An arginine sat at one end of a largely nonpolar patch on the target, a Fido domain-containing protein from Streptomyces. The starting design, a 66-residue minibinder, laid two helices across that patch and met the arginine with an aspartate. All structures and binding effects here are predictions, and experiments might show something different.

Target: MLRRHNYEETVSRAATFLHTALLLRPFTDYNLVIGWACTSQYMHVSGQPLQAKDDDLYELAQEVRAQEADLRTIAQRLESWRTE

Starting binder: MSEAELEAYREENVEIMIEAVRKASGGDEKKVEEMKALIEAMADGMVAMLREDMAEEEEEEEAANN

Predicted starting complex, target first:
Amino acid sequence: MLRRHNYEETVSRAATFLHTALLLRPFTDYNLVIGWACTSQYMHVSGQPLQAKDDDLYELAQEVRAQEADLRTIAQRLESWRTE
Amino acid sequence: MSEAELEAYREENVEIMIEAVRKASGGDEKKVEEMKALIEAMADGMVAMLREDMAEEEEEEEAANN
Repeated sequence: MLRRHNYEETVSRAATFLHTALLLRPFTDYNLVIGWACTSQYMHVSGQPLQAKDDDLYELAQEVRAQEADLRTIAQRLESWRTE
Repeated sequence: MSEAELEAYREENVEIMIEAVRKASGGDEKKVEEMKALIEAMADGMVAMLREDMAEEEEEEEAANN
């Protein structure tokens, strides 16, 4: 039997990779590509692969950089991108 | 997942992030080097989380067998 709270913890942990990368200074486009690569790999190896269009990813990054999205919002957005 | 598999995932993630930066910078190796500290920290964090996930999964399997 799989752990039920692992699903919630998995996406929350994945969100920290993006949150950390996007809030580090100085900010560059490289922070986004690094954070997304790590987030995607973590979710993939955890059996919950994500799919996101580039526009959706950039929109999320802009919201985080503008301090309009917090960690909870990132986690919810990632959850909506799960393919399985 | 074995320690060898964890190390392989760590190295794969590091290479993916390095290549993403290299591509985004147009081959600027100075920029790749500048970002390596973040890349390594993210890879370490991923491995730490994967280790915790595996320990919790094994715990659940043992509980289910009881």

Binder helix 1 ran along target Tyr30, Ile34, Gln41 and Val45. Helix 2 covered target Phe17, Cys38 and Tyr42 and supplied Asp53, the partner of target Arg13. Each step made two substitutions in the incumbent, the best binder so far, and was compared with it.

## Step 1: Glu12 and Asn13

The pair p.Glu12Ser + p.Asn13Leu was predicted to weaken binding sharply. Binder Leu13 still lay against target Gln41, but Ser12 lost the glutamate's light touch there, and several contacts elsewhere disappeared. Leucine cannot hydrogen-bond through its side chain, which may make it a poor neighbor for glutamine.

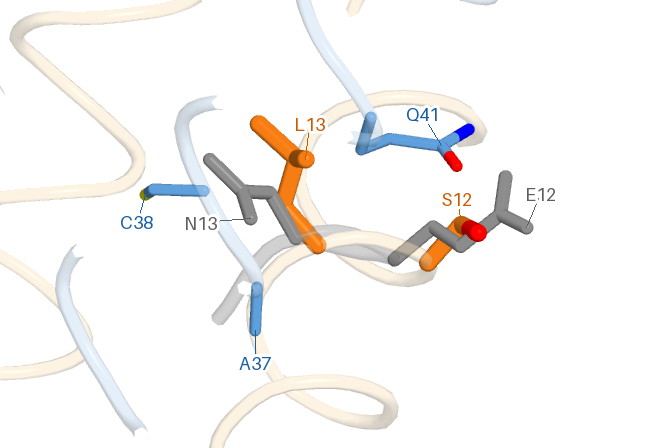
Binder p.Glu12Ser + p.Asn13Leu near target Ala37, Cys38 and Gln41, with old side chains gray, new ones orange and target residues blue. In every panel, a dashed line is a polar contact in that particular model; a bond that most other predictions lack is treated as absent in the text.

## Step 2: Asn13 and Glu60

With p.Asn13Met + p.Glu60Leu, predicted affinity decreased greatly. Binder Asn13 had rested on target Gln41, while Glu60, late in helix 2, had grazed target Arg4 and His5. The variant could not be placed reliably, leaving the cause open.

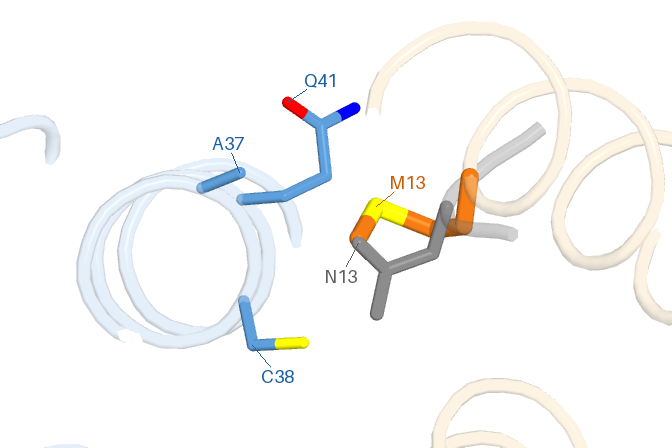
Binder p.Asn13Met beside target Ala37, Cys38 and Gln41.

## Step 3: Asn13 and Leu50

Combining p.Asn13Tyr + p.Leu50Val was computed to be highly unfavorable. No dependable complex emerged. The tyrosine ring might have crowded target Gln41, or valine might have fallen short of target Tyr42 and Val45, which leucine had covered.

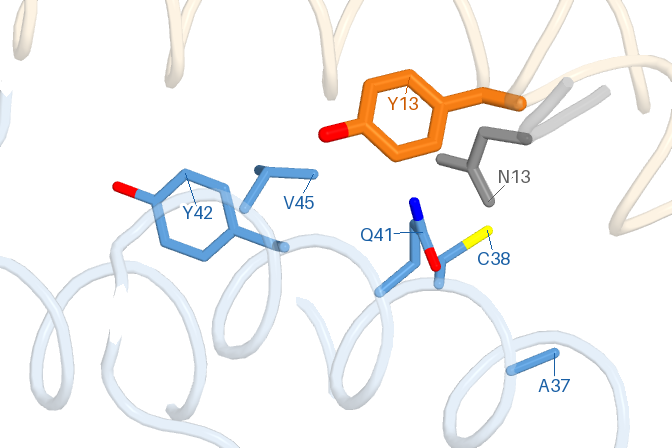
Binder p.Asn13Tyr with target Gln41, Tyr42 and Val45.

## Step 4: Met42 and Glu56

The substitutions p.Met42Ala + p.Glu56Met were expected to reduce affinity substantially. Binder Met42 had nestled against target Phe17 and Cys38, whereas alanine hardly reached the phenylalanine. Replacing binder Glu56 removed a negative charge near target Glu9, but the lost nonpolar packing perhaps outweighed any relief.

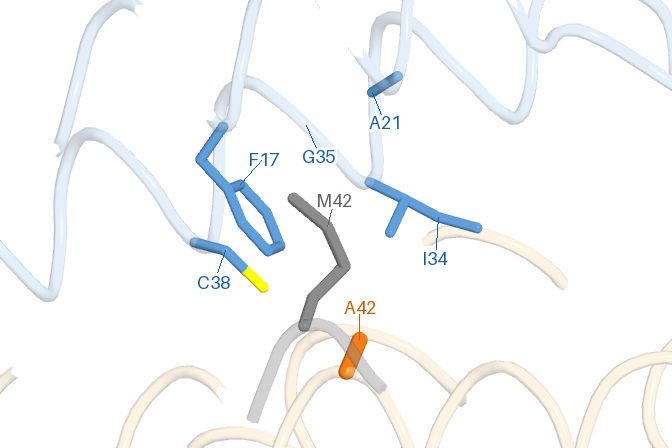
Binder p.Met42Ala among target Phe17, Ile34 and Cys38.

## Step 5: Ile16 and Met49

Predicted affinity decreased steeply with p.Ile16Gln + p.Met49Asp. Binder Ile16 had contacted target Gln41, and binder Met49 had sat among target Arg13, Phe17 and Tyr42. The new arrangement was uncertain, but burying a carboxylate between aromatic rings would probably be costly, even near an arginine.

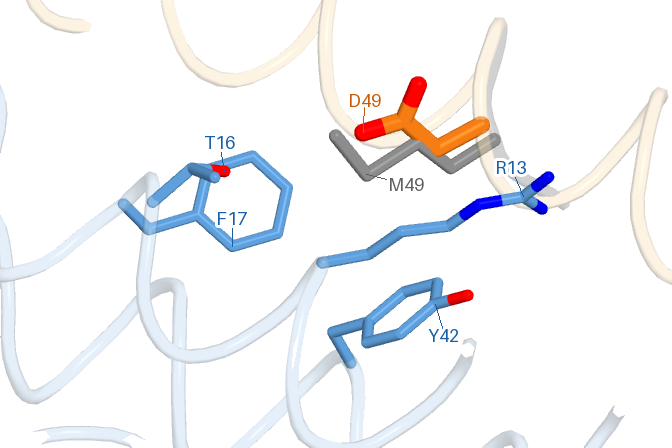
Binder p.Met49Asp, overlaid on the incumbent's pose, with target Arg13, Phe17 and Tyr42.

## Step 6: Ala20 and Met46

The pair p.Ala20Gly + p.Met46Leu was predicted to strengthen binding, and the variant became the incumbent. Binder Leu46 kept methionine's contacts with target Phe17 and Tyr42 but left target Gln41, which gained hydrogen bonds from binder Tyr9. Binder Gly20, like alanine, only brushed target Val33. The less flexible leucine may have fitted the aromatic pair better, though neither substitution was tested alone.

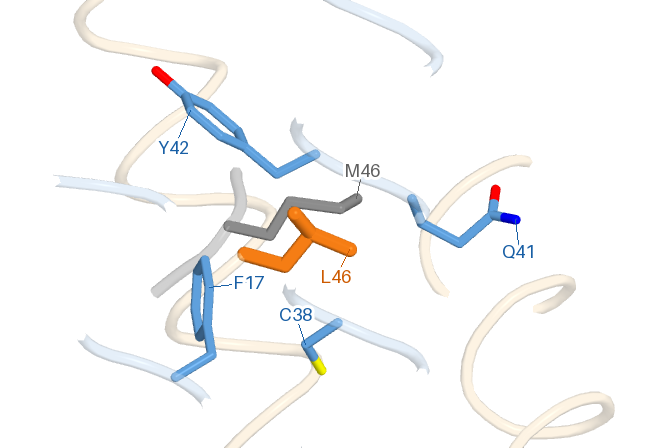
Binder p.Met46Leu among target Phe17, Cys38, Gln41 and Tyr42.

## Step 7: Leu38 and Asp53

Together, p.Leu38Lys + p.Asp53Ala were computed to be strongly unfavorable. The binder's placement became unclear. Alanine could supply neither the salt bridge to target Arg13 nor the hydrogen bond to target Tyr42, and lysine put a charge where leucine had met target Leu24 and Ile34.

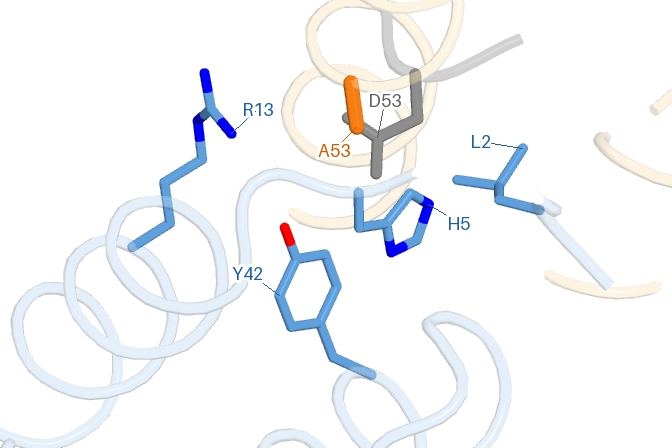
Binder p.Asp53Ala near target Arg13 and Tyr42.

## Step 8: Leu38 and Leu50

A large decrease in predicted affinity followed p.Leu38Ile + p.Leu50Tyr. The first leucine had touched target Leu24 and Ile34, the second target Tyr42 and Val45. Altered branching or added bulk could have spoiled the fit, but there was no trustworthy structure to check.

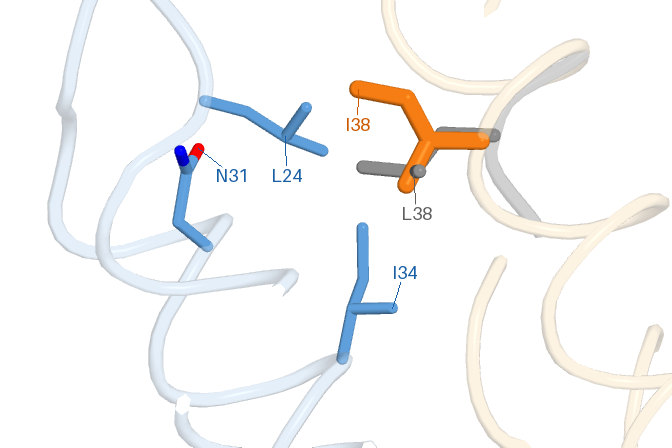
Binder p.Leu38Ile beside target Leu24, Asn31 and Ile34.

## Step 9: Asp53 and Glu57

Introducing p.Asp53Thr + p.Glu57Asp was expected to reduce affinity severely. The resulting geometry was unreliable. Binder Glu57 had lacked a stable partner, so losing the charge that paired binder Asp53 with target Arg13 seemed the likelier cause.

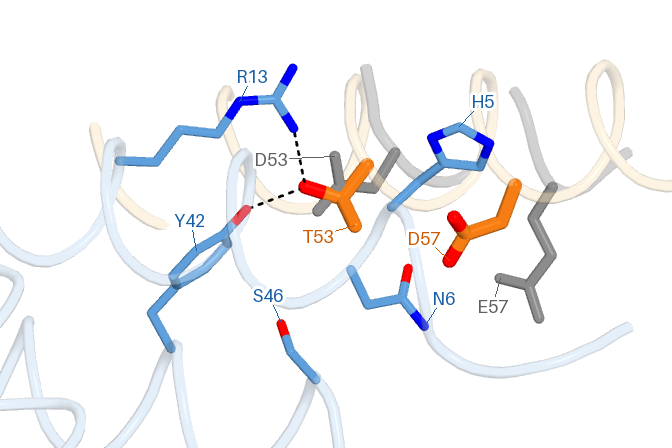
Binder p.Asp53Thr + p.Glu57Asp with target His5, Arg13 and Tyr42.

## Step 10: Asn13 and Val21

With p.Asn13Thr + p.Val21Ile, binding was predicted to weaken greatly. Binder Thr13 added contact with target Cys38 and a hydrogen bond to target Gln41, while binder Ile21 kept valine's partners, target Tyr30 and Ile34. However, binder Tyr9 lost its hydrogen bonds to that glutamine, and binder Met35 left target Ile34. The local gains may have come at their neighbors' expense.

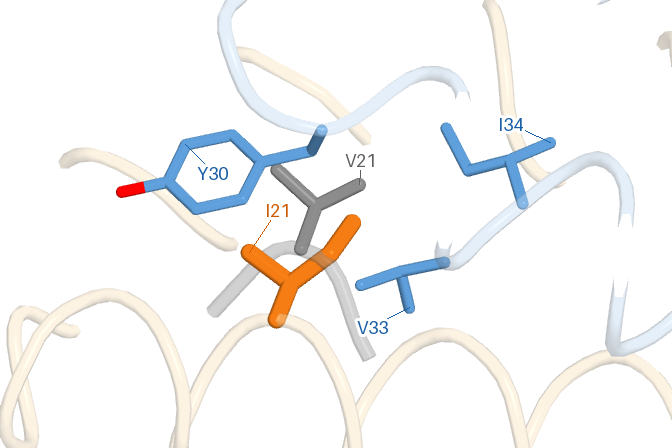
Binder p.Val21Ile near target Tyr30, Val33 and Ile34.

## Step 11: Ser25 and Glu57

The combination p.Ser25Thr + p.Glu57Tyr was computed to be unfavorable. Threonine preserved serine's contact with target Tyr30, and tyrosine, replacing an unpartnered glutamate, skimmed target Leu2. Binder Tyr9 lost its hydrogen bond to the backbone of target Gln41, but the contacts otherwise explained little.

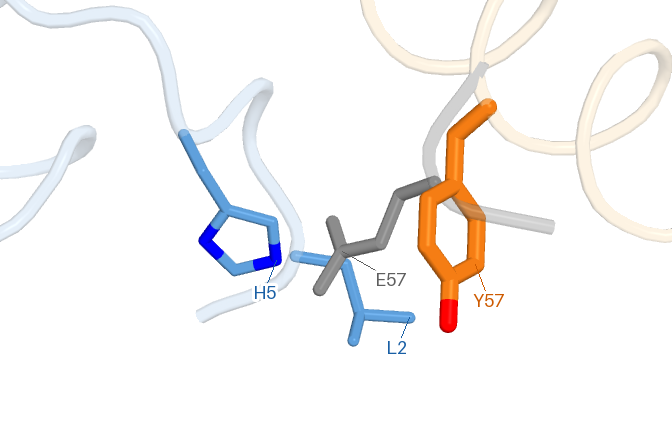
Binder p.Glu57Tyr beside target Leu2 and His5.

## Step 12: Val21 and Met35

For p.Val21Ile + p.Met35Gln, predicted affinity decreased sharply. Both original residues had leaned on target Tyr30 and Ile34, one from each helix. The variant found no convincing position, possibly because this nonpolar patch accommodated extra bulk or a polar amide poorly.

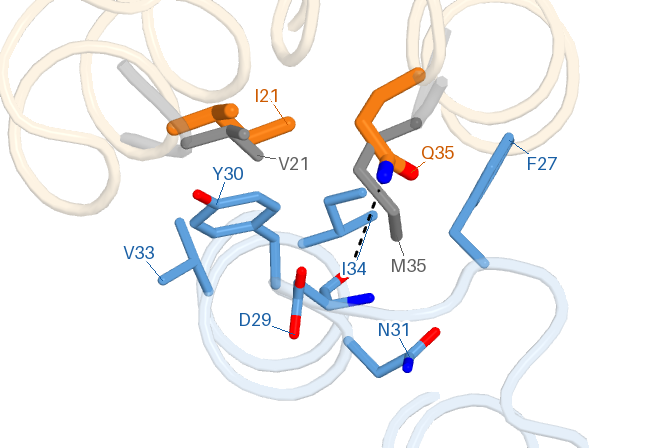
Binder p.Val21Ile + p.Met35Gln with target Phe27, Tyr30 and Ile34.

## Step 13: Tyr9 and Leu38

The substitutions p.Tyr9Val + p.Leu38Gly were expected to enhance affinity, and both were carried forward. Binder Val9 rested on target Val45 and, in place of tyrosine's hydrogen bonds, bonded to target Gln41 through its own backbone. Binder Glu12 and Asn13 also gained hydrogen bonds to that glutamine. Glycine gave up target Leu24 and Ile34 and just grazed target Phe27. Smaller side chains may have let the helices settle differently, although their separate contributions were unknown.

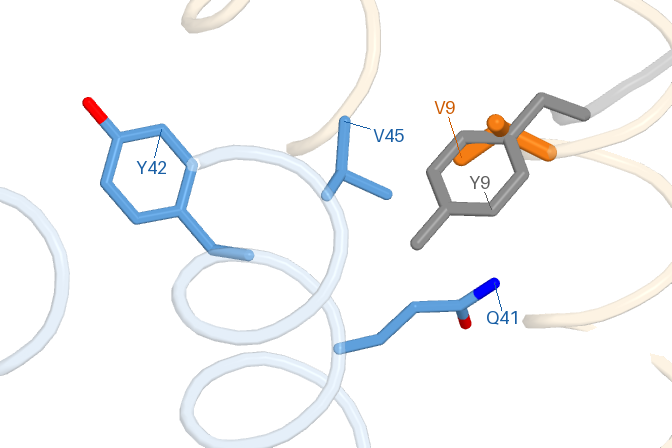
Binder p.Tyr9Val near target Gln41, Tyr42 and Val45.

## Step 14: Glu12 and Met35

Making p.Glu12His + p.Met35Arg was predicted to weaken binding substantially. Binder positions 12 and 13 lost their hydrogen bonds to target Gln41. Arginine retained methionine's contacts with target Phe27 and Tyr30 but missed target Ile34, suggesting damage to both polar and nonpolar anchors.

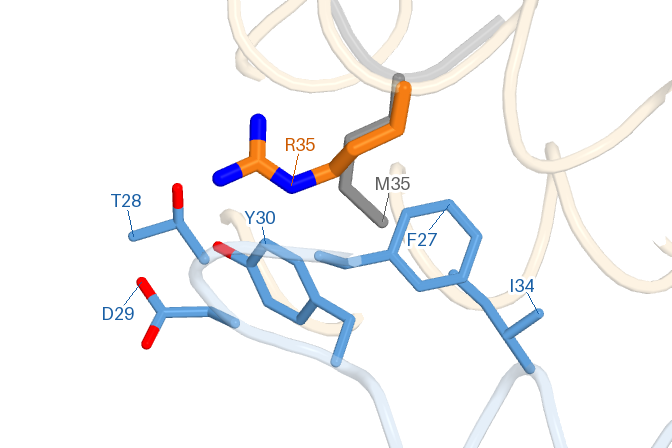
Binder p.Met35Arg among target Phe27, Tyr30 and Ile34.

## Step 15: Ala24 and Glu57

The pair p.Ala24Val + p.Glu57Trp was computed to be very unfavorable. Valine kept target Tyr30 and added target Val33, while tryptophan traded a salt bridge with target Arg4 for contact with target Arg3. The lost pairing may have mattered, but binder Lys31 gained one with target Asp29, so the explanation remained incomplete.

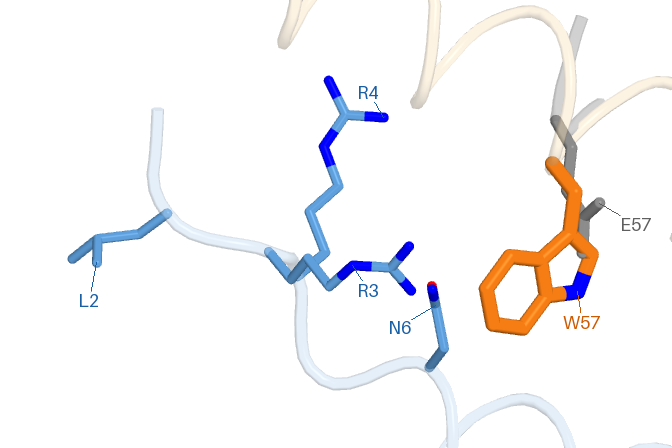
Binder p.Glu57Trp beside target Arg3 and Arg4.

## Step 16: Asn13 and Ile16

With p.Asn13Ser + p.Ile16Val, predicted affinity increased, giving a new incumbent. Serine surrendered asparagine's hydrogen bonds to target Gln41, while valine sat against that residue more firmly than isoleucine had. Binder Met17 regained target Ala37 and binder Val21 regained target Ile34, though helix 2 shed some contacts. Trimming both side chains perhaps seated helix 1 better.

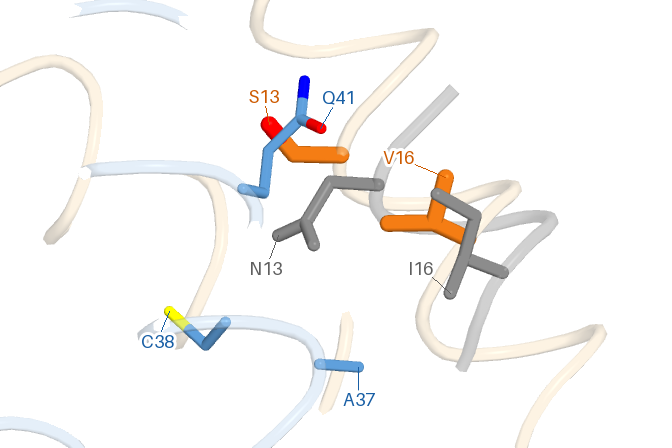
Binder p.Asn13Ser + p.Ile16Val with target Ala37, Cys38 and Gln41.

## Step 17: Ser13 and Met49

Together, p.Ser13Lys + p.Met49Tyr were expected to reduce affinity greatly. The complex was too uncertain to interpret directly. Lysine may have been too long beside target Gln41, or tyrosine too rigid for methionine's place among target Arg13, Phe17 and Tyr42.

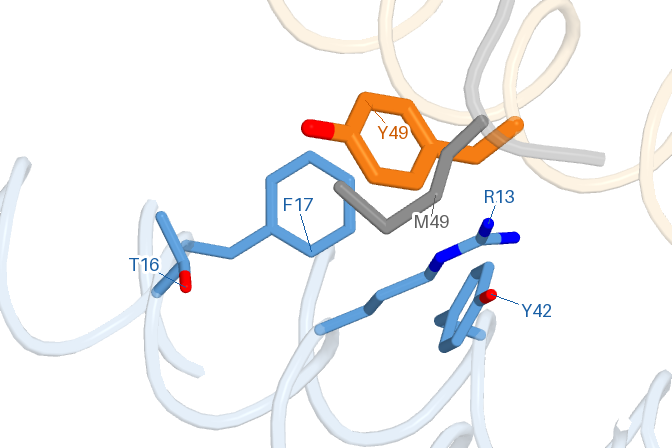
Binder p.Met49Tyr near target Arg13, Thr16, Phe17 and Tyr42.

## Step 18: Leu46 and Leu50

The combination p.Leu46Asp + p.Leu50Phe was predicted to weaken binding severely. No reliable binding mode appeared. Binder Leu46 had been surrounded by target Phe17, Cys38, Gln41 and Tyr42, probably a poor home for a charge, and phenylalanine added bulk where leucine had met target Tyr42 and Val45.

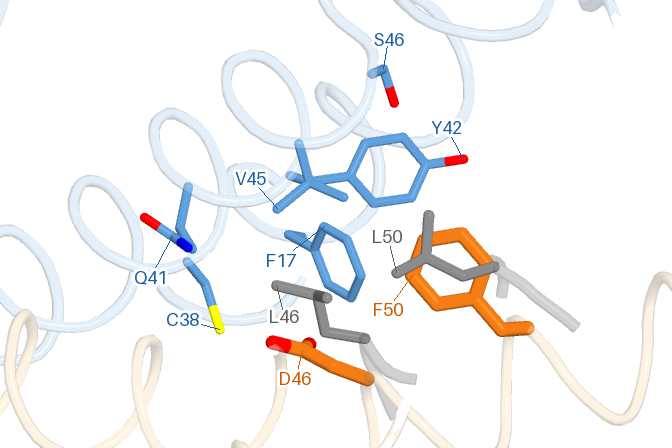
Binder p.Leu46Asp + p.Leu50Phe with target Phe17, Tyr42 and Val45.

## Step 19: Gly38 and Asp53

Predicted affinity decreased steeply after p.Gly38Leu + p.Asp53Trp. Leucine restored contacts with target Leu24 and Ile34. Tryptophan lay on target Thr10, abandoning aspartate's bonds to target Arg13 and Tyr42. The added packing apparently could not compensate, and the leucine itself may have hurt.

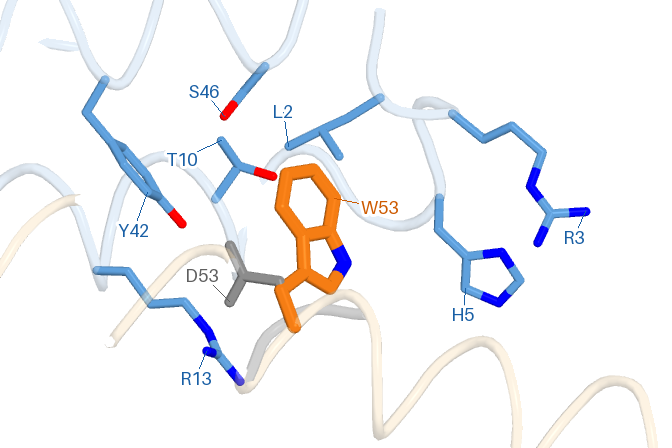
Binder p.Asp53Trp among target Thr10, Arg13 and Tyr42.

## What the predictions favor

The best design came from step 16 and carried p.Tyr9Val + p.Asn13Ser + p.Ile16Val + p.Ala20Gly + p.Leu38Gly + p.Met46Leu. It was predicted to bind far more strongly than the starting design.

Final binder: MSEAELEAVREESVEVMIEGVRKASGGDEKKVEEMKAGIEAMADGLVAMLREDMAEEEEEEEAANN

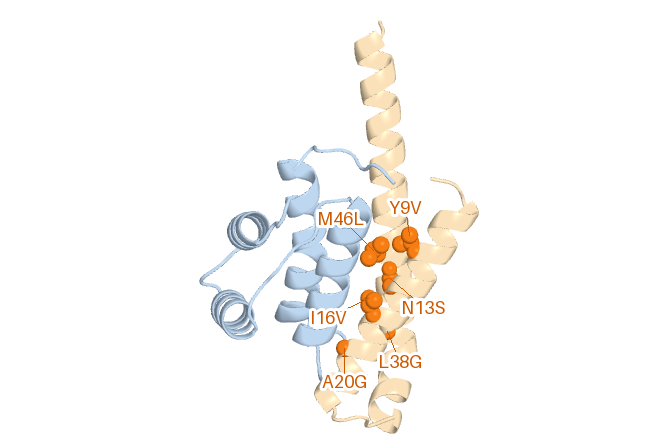
The final complex, with the target pale blue, the binder pale orange and side chains differing from the start as orange spheres.

The predictions favor compact residues on binder helix 1 around target Gln41 and Val45: valines at 9 and 16 and serine at 13, with binder Glu12 providing a hydrogen bond. They also favor a nonpolar face, with binder Met17, Val21, Met35, Ile39 and Met42 covering target Phe27, Tyr30, Ile34 and Cys38, and binder Leu46, Met49 and Leu50 surrounding target Phe17 and Tyr42. Beside it, binder Asp53 supplies a carboxylate for target Arg13 and Tyr42.

They disfavor large residues at binder position 13, charges at 35, 46 or 49, aromatic rings at 49 or 50, alanine at 42, and loss of the aspartate at 53. Because substitutions always came in pairs, each preference is an inference. None of the retained substitutions enlarged a side chain, suggesting that this target rewards a close fit more than added bulk.